Designing a nanobody against a Chryseosolibacter DUF4911 domain-containing protein

Target sequence: MENYRIYFEPGEEDDILEKLRRYNDIVIDNINTNSIGITIERDDAEVLYLKVMDRLDREVYSFRPHLRYSVDS

Starting nanobody, numbered sequentially along the chain: QVQLVESGGGSVQAGGSLRLSCAASGRTSSIGSMAWFRQAPGKERENVAVINLKYGKTYYAESVKGRFTISRDNAKNTVYLQMNSLKPEDTAVYYCAASTFRISNLNLEKLYAYWGQGTQVTVSS

Computed backbone of the complex, before any changes:
Amino acid sequence: MENYRIYFEPGEEDDILEKLRRYNDIVIDNINTNSIGITIERDDAEVLYLKVMDRLDREVYSFRPHLRYSVDS
Amino acid sequence: QVQLVESGGGSVQAGGSLRLSCAASGRTSSIGSMAWFRQAPGKERENVAVINLKYGKTYYAESVKGRFTISRDNAKNTVYLQMNSLKPEDTAVYYCAASTFRISNLNLEKLYAYWGQGTQVTVSS
């Protein structure tokens, strides 16, 4: 098992938690003002982490106003 | 939908013991963690103990470590809080709470969607 920290901007926390809820092997360790600490209880923890982060990038982070501005350039 | 009902509260002299029970009913298969919180008059509600239901791991506030024990009955949807060596500062309303997340620490109150009505514990000197 390995520990990871997922950073977020204001307004993203609940969307991230909803995505995380789908993964049985993810444990919530803490939530700070701008991040969520998790543990993944699997031998292939990094593989699952990368899948989770790819999903968050597509379904949460891609809707950030400043990133949408940058993508046009 | 999950309903939680606490029982076992009451009055006890300092140094005494009480055991709280929290019975869960409804769609209990979705519960990943259960916890006890308490709120004393004039204070913010605090997380006293958490149990992660996947592996039965437990976590305690420093103020109760060594004195309180959270446990579960696997055959029933019931969680207990055994409170030993009670002190006047343990006087509070104790709440049972449940979350669909698996939780491995204290003070994640926002993750608990289901709450009991509370049971009063009073410890007199």

All structures and binding effects described here were inferred by computation, and none was measured.

1. With methionine in place of the binder's Leu111, in CDR3, predicted affinity was much lower. Leucine had rested against the target's Leu17, Ile28 and Ile31, whereas the variant could not be placed reliably. This greasy patch may prefer a compact, branched side chain to a flexible one.

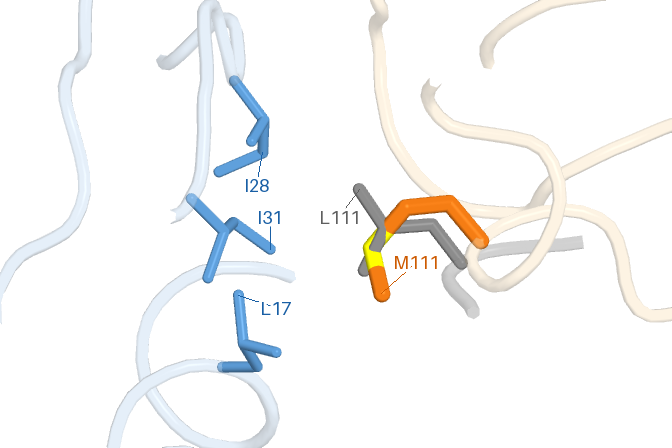
Methionine in place of Leu111 near target Leu17, Ile28 and Ile31, with old side chains gray, new ones orange and target residues blue. Dashes in these pictures mark polar contacts in a single prediction; only those that persist from model to model count as bonds in the text.

2. Aspartate in place of both Thr100 and Phe101, with tryptophan in place of Leu111, was predicted to be strongly deleterious. No dependable pose emerged. Phe101 and Leu111 had both covered the target's Leu17 and Ile28, where charge or extra bulk could be costly, but no single edit can be blamed.

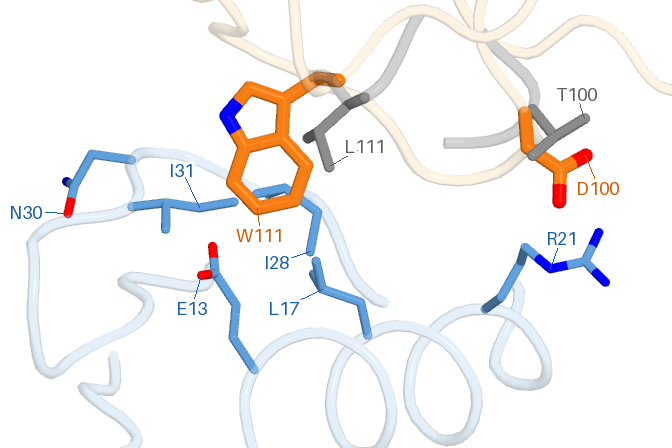
Tryptophan in place of Leu111 and aspartate in place of Thr100, overlaid on the earlier pose near target Leu17, Arg21 and Ile31.

3. Arginine in place of CDR3's Ser104 lowered predicted affinity. Serine had paired backbones with the target's Ile28 and hydrogen-bonded to Asp29. The variant's pose was uncertain; perhaps arginine was too long for this spot, despite the nearby negative charge.

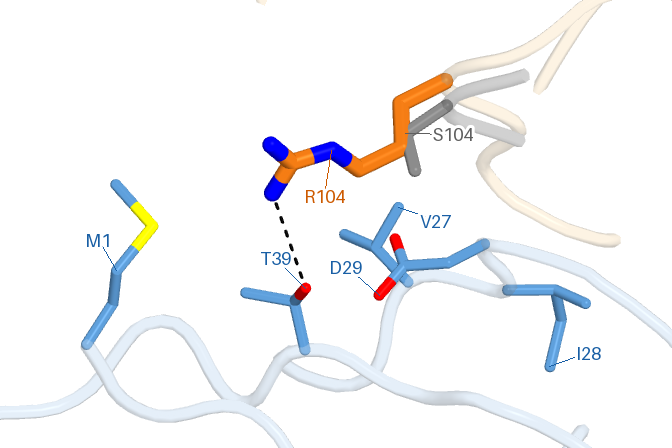
Arginine in place of Ser104 near target Val27, Ile28 and Asp29.

4. With isoleucine in place of CDR3's Leu108, the modelled interface improved, and this variant became the incumbent, the design on which further edits were made. Leucine had touched the target's Ile28, Asn30 and Ile31, and isoleucine only Ile31, so the contacts do not explain the gain.

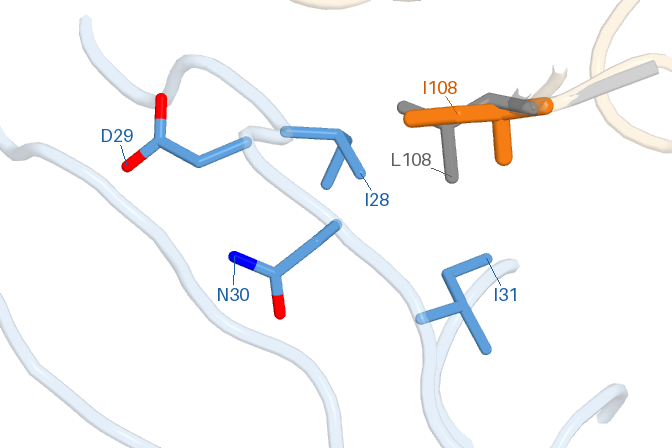
Isoleucine in place of Leu108 near target Ile28, Asn30 and Ile31.

5. For serine in place of Tyr55, arginine in place of Phe101 and tryptophan in place of Arg102, the predicted effect was strongly negative. The incumbent had set Tyr55 against the target's Glu41, Phe101 against Leu17, Leu20, Arg21 and Ile28, and Arg102 along Asn24, Val27 and Ile28. The variant found no convincing pose. Charge in Phe101's largely nonpolar site is one possible cause.

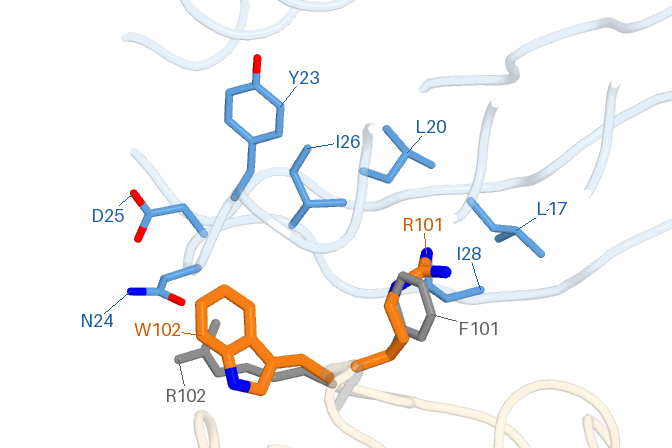
Tryptophan in place of Arg102 and arginine in place of Phe101, overlaid on the earlier pose near target Leu17, Asn24 and Ile28.

6. Asparagine in place of Tyr55, glutamate in place of Thr100 and leucine in place of Arg102 gave much higher predicted affinity. In CDR2, Asn55 hydrogen-bonded to the target's Glu41, and Lys54 gained a bond to the Asn24 backbone. Glu100 added a salt bridge to Arg21, which threonine had merely touched. Leu102 gave up arginine's bond to Asn24 but lay against Ile26 and Val27, retaining the backbone pairing with Ile28. Charge pairing and nonpolar packing may both have helped, and all three edits were carried forward.

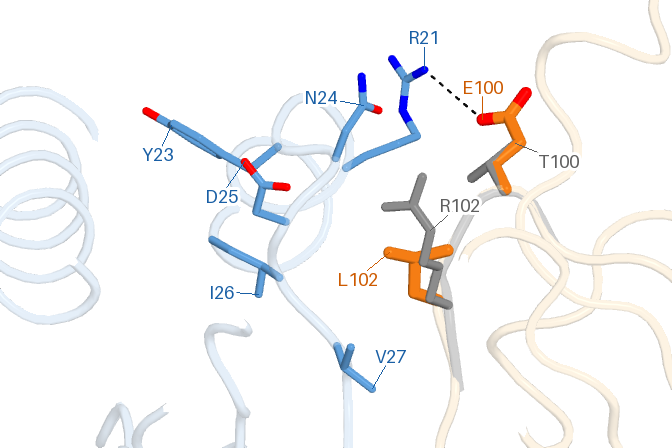
Leucine in place of Arg102 and glutamate in place of Thr100 near target Arg21, Ile26 and Val27.

7. Leucine in place of Ile108 was predicted to be neutral, and the incumbent stayed. It touched the target's Asn30 as well as Ile31. Isoleucine's earlier advantage did not reappear, suggesting that either side chain served in this background.

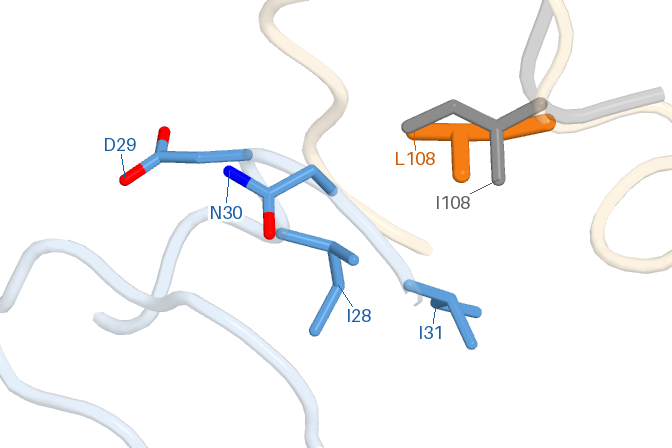
Leucine in place of Ile108 near target Asn30 and Ile31.

8. The modelled interface deteriorated sharply with tyrosine in place of Leu102. Tyrosine kept the backbone bond to the target's Ile28 and the contact with Val27, but touched Asn24 instead of Ile26. A rigid ring may fit this strand less well than leucine.

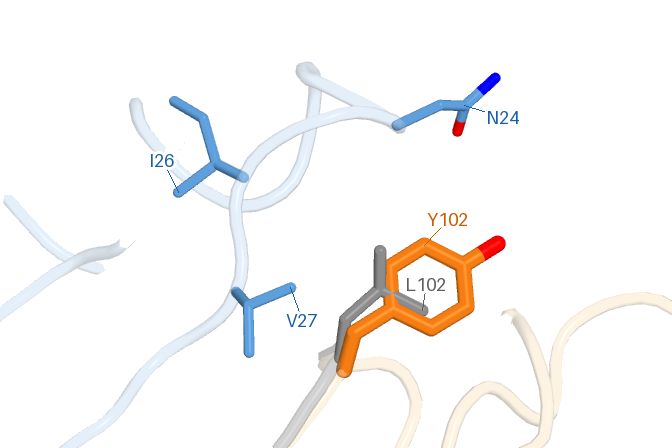
Tyrosine in place of Leu102 near target Asn24, Ile26 and Val27.

9. Methionine in place of Leu102, aspartate in place of Ser104 and proline in place of Ile108 left predicted affinity far lower. Met102 and Pro108 preserved their predecessors' contacts, but Asp104 lost serine's hydrogen bond and put negative charge near the target's Asp29 and Glu41. Repulsion plausibly contributed, though it was not isolated. New bonds from the binder's Asn107 did not compensate.

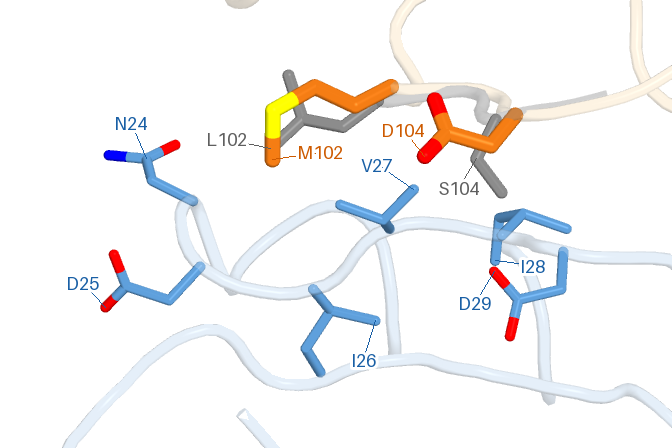
Methionine in place of Leu102 and aspartate in place of Ser104 near target Ile26, Val27 and Asp29.

10. Methionine in place of Phe101 was predicted to be deleterious. It still met the target's Leu20, Arg21 and Ile28 but no longer reached Leu17, suggesting that the broad ring covered this patch better.

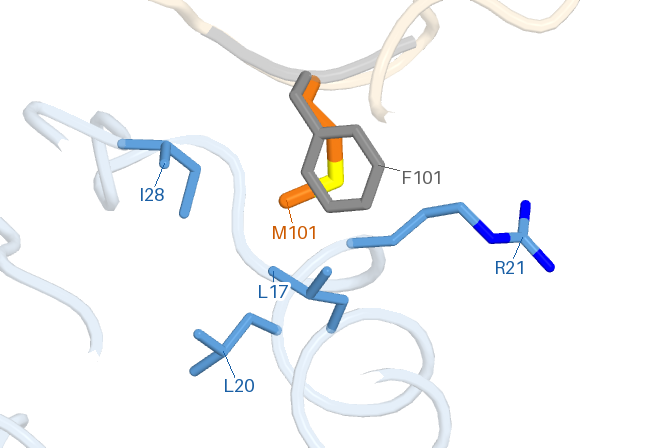
Methionine in place of Phe101 near target Leu17, Leu20, Arg21 and Ile28.

11. Leucine in place of Gly32, in CDR1, was predicted to be beneficial and was retained. Glycine had made no lasting contact, whereas leucine leaned on the target's Arg22 and Asn24. The binder's Ser30 and Glu100 also settled against Arg22, the latter with a backbone hydrogen bond. Wider coverage of this loop apparently outweighed the loss of Lys54's salt bridge to target Asp25.

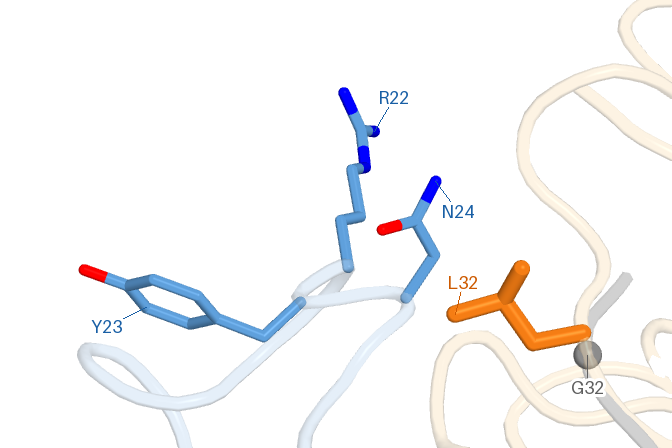
Leucine in place of Gly32 near target Arg22, Tyr23 and Asn24.

12. With threonine in place of Glu100, the predicted effect was large and negative. Glutamate had formed salt bridges with the target's Arg21 and Arg22; threonine offered just a hydrogen bond to Arg21, and the binder's Ser30 and Leu32 lost touch with Arg22. This isolated reversal suggests that glutamate anchored the loop.

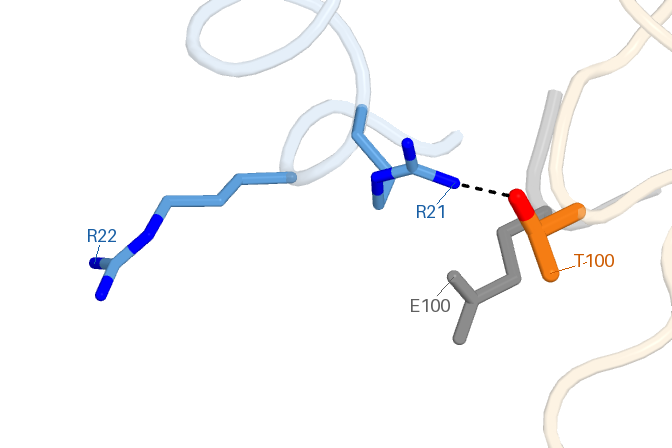
Threonine in place of Glu100 near target Arg21 and Arg22.

13. Glycine in place of Ile103 greatly reduced predicted affinity, leaving no trustworthy pose. Isoleucine had only grazed the target's Val27 and Ile28, so lost contacts explain little. Glycine may have loosened CDR3 between the two residues that paired with the target's backbone.

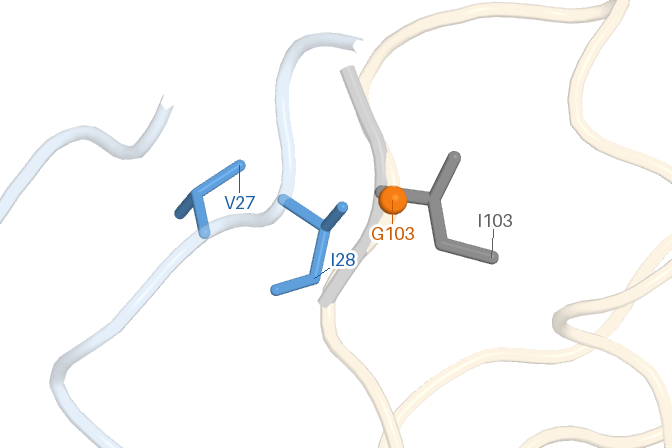
Glycine in place of Ile103 near target Val27 and Ile28.

14. Tryptophan in place of CDR3's Lys110 was predicted to be severely deleterious. Lysine had bridged to the target's Glu13 and Asp14 while lying along Leu17 and Ile31. Tryptophan kept only Ile31, probably because a neutral ring could not supply both charge and flexible reach.

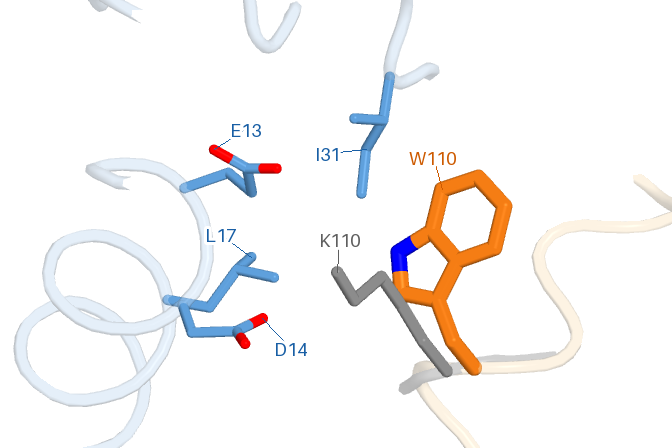
Tryptophan in place of Lys110 near target Glu13, Asp14, Leu17 and Ile31.

15. Predicted affinity was lower with isoleucine in place of Ser30, tyrosine in place of Phe101 and glutamate in place of Lys110. Ile30 still touched the target's Arg22, and Tyr101 kept the ring's contacts while adding a bond to the Leu17 backbone. Glu110, however, exchanged lysine's salt bridges for a like charge beside Glu13, making it the likeliest cause, though unproven.

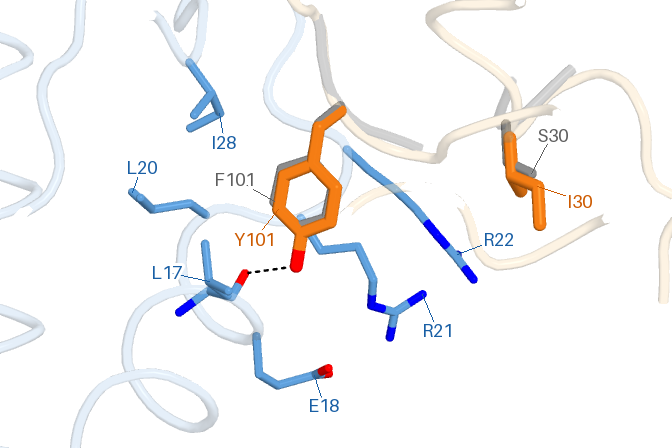
Tyrosine in place of Phe101 and isoleucine in place of Ser30 near target Leu17, Arg21 and Arg22.

16. Histidine in place of Ile108 made the modelled interface deteriorate greatly. The contact with the target's Ile31 vanished, and the binder's Ser30, Leu32 and Glu100 each lost an interaction with Arg22. The polar ring may have suited Ile31 poorly and shifted the whole binder.

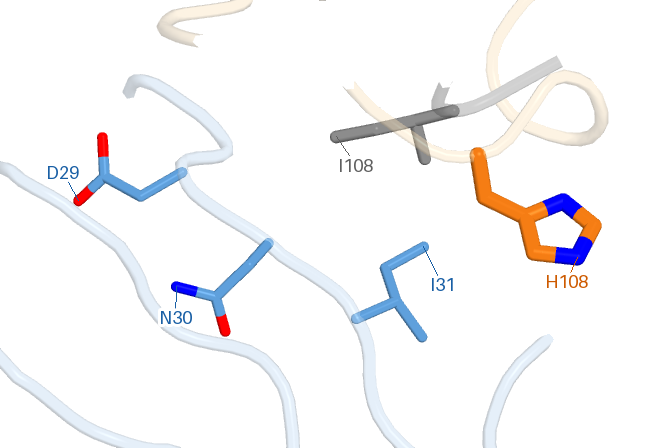
Histidine in place of Ile108 near target Asp29, Asn30 and Ile31.

17. Arginine in place of CDR2's Lys57 left predicted affinity essentially unchanged and was not kept. It formed a salt bridge with the target's Glu41, which lysine had only brushed. A peripheral charge pair may gain little over contact with water.

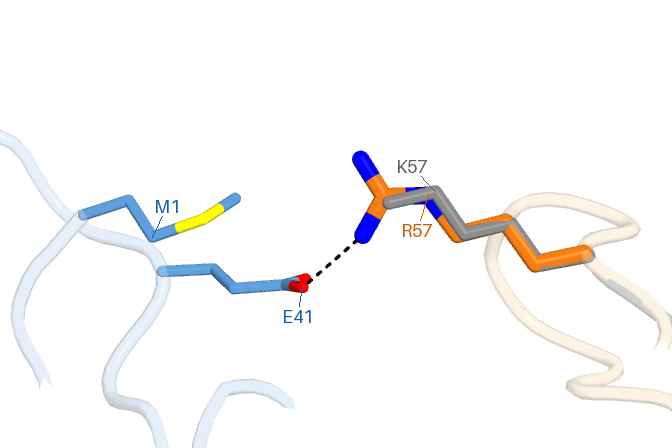
Arginine in place of Lys57 near target Met1 and Glu41.

18. For serine in place of Glu100, leucine in place of Phe101 and tyrosine in place of Ile103, the predicted effect was heavily negative, and the pose was unresolved. The variant lacked both the acid that had paired with the target's Arg21 and Arg22 and the ring that had covered Leu17, although the edits' shares are unknown.

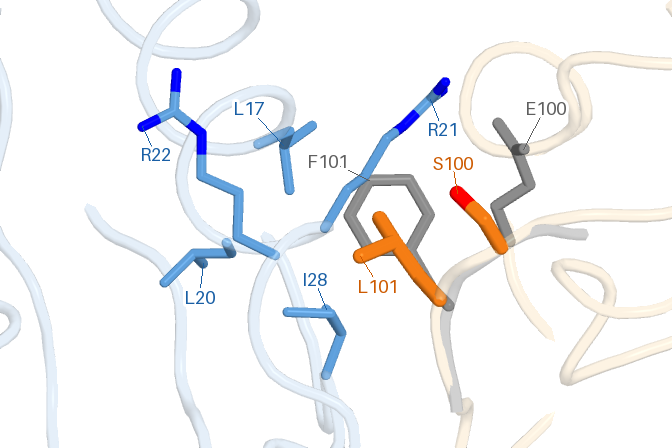
Leucine in place of Phe101 and serine in place of Glu100 near target Leu17, Arg21 and Arg22.

The best design overall was variant 11, carrying Leu32, Asn55, Glu100, Leu102 and Ile108. Its interface was confidently modelled, and its predicted affinity was far higher than that of the starting nanobody.

Final sequence: QVQLVESGGGSVQAGGSLRLSCAASGRTSSILSMAWFRQAPGKERENVAVINLKNGKTYYAESVKGRFTISRDNAKNTVYLQMNSLKPEDTAVYYCAASEFLISNLNIEKLYAYWGQGTQVTVSS

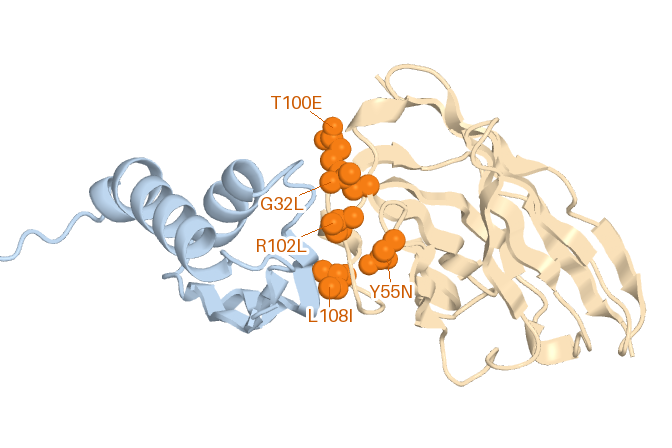
The final complex, with the target pale blue, the binder pale orange and side chains that differ from the start as orange spheres.

Against this target, the predictions favor a CDR3 that covers a nonpolar patch and matches the charges on either side. The binder's Phe101 and Leu111, with isoleucine or leucine at 108, cover the target's Leu17, Leu20, Ile28 and Ile31. Glu100 pairs with the target's Arg21 and Arg22, and Lys110 with Glu13 and Asp14. Along the target's strand, the favored binder residues are leucine at 102, isoleucine at 103 and a small, neutral serine at 104, with 102 and 104 bonding to the Ile28 backbone. In CDR1, leucine at 32 extends the interface over the target's Arg22 and Asn24.

The predictions disfavor removing the charge at binder position 100 or 110, methionine at 101 or 111, tyrosine at 102, glycine at 103, arginine at 104 and histidine at 108. Acids at 104 or 110 also look unfavorable beside the target's own, although they were tried only alongside other edits.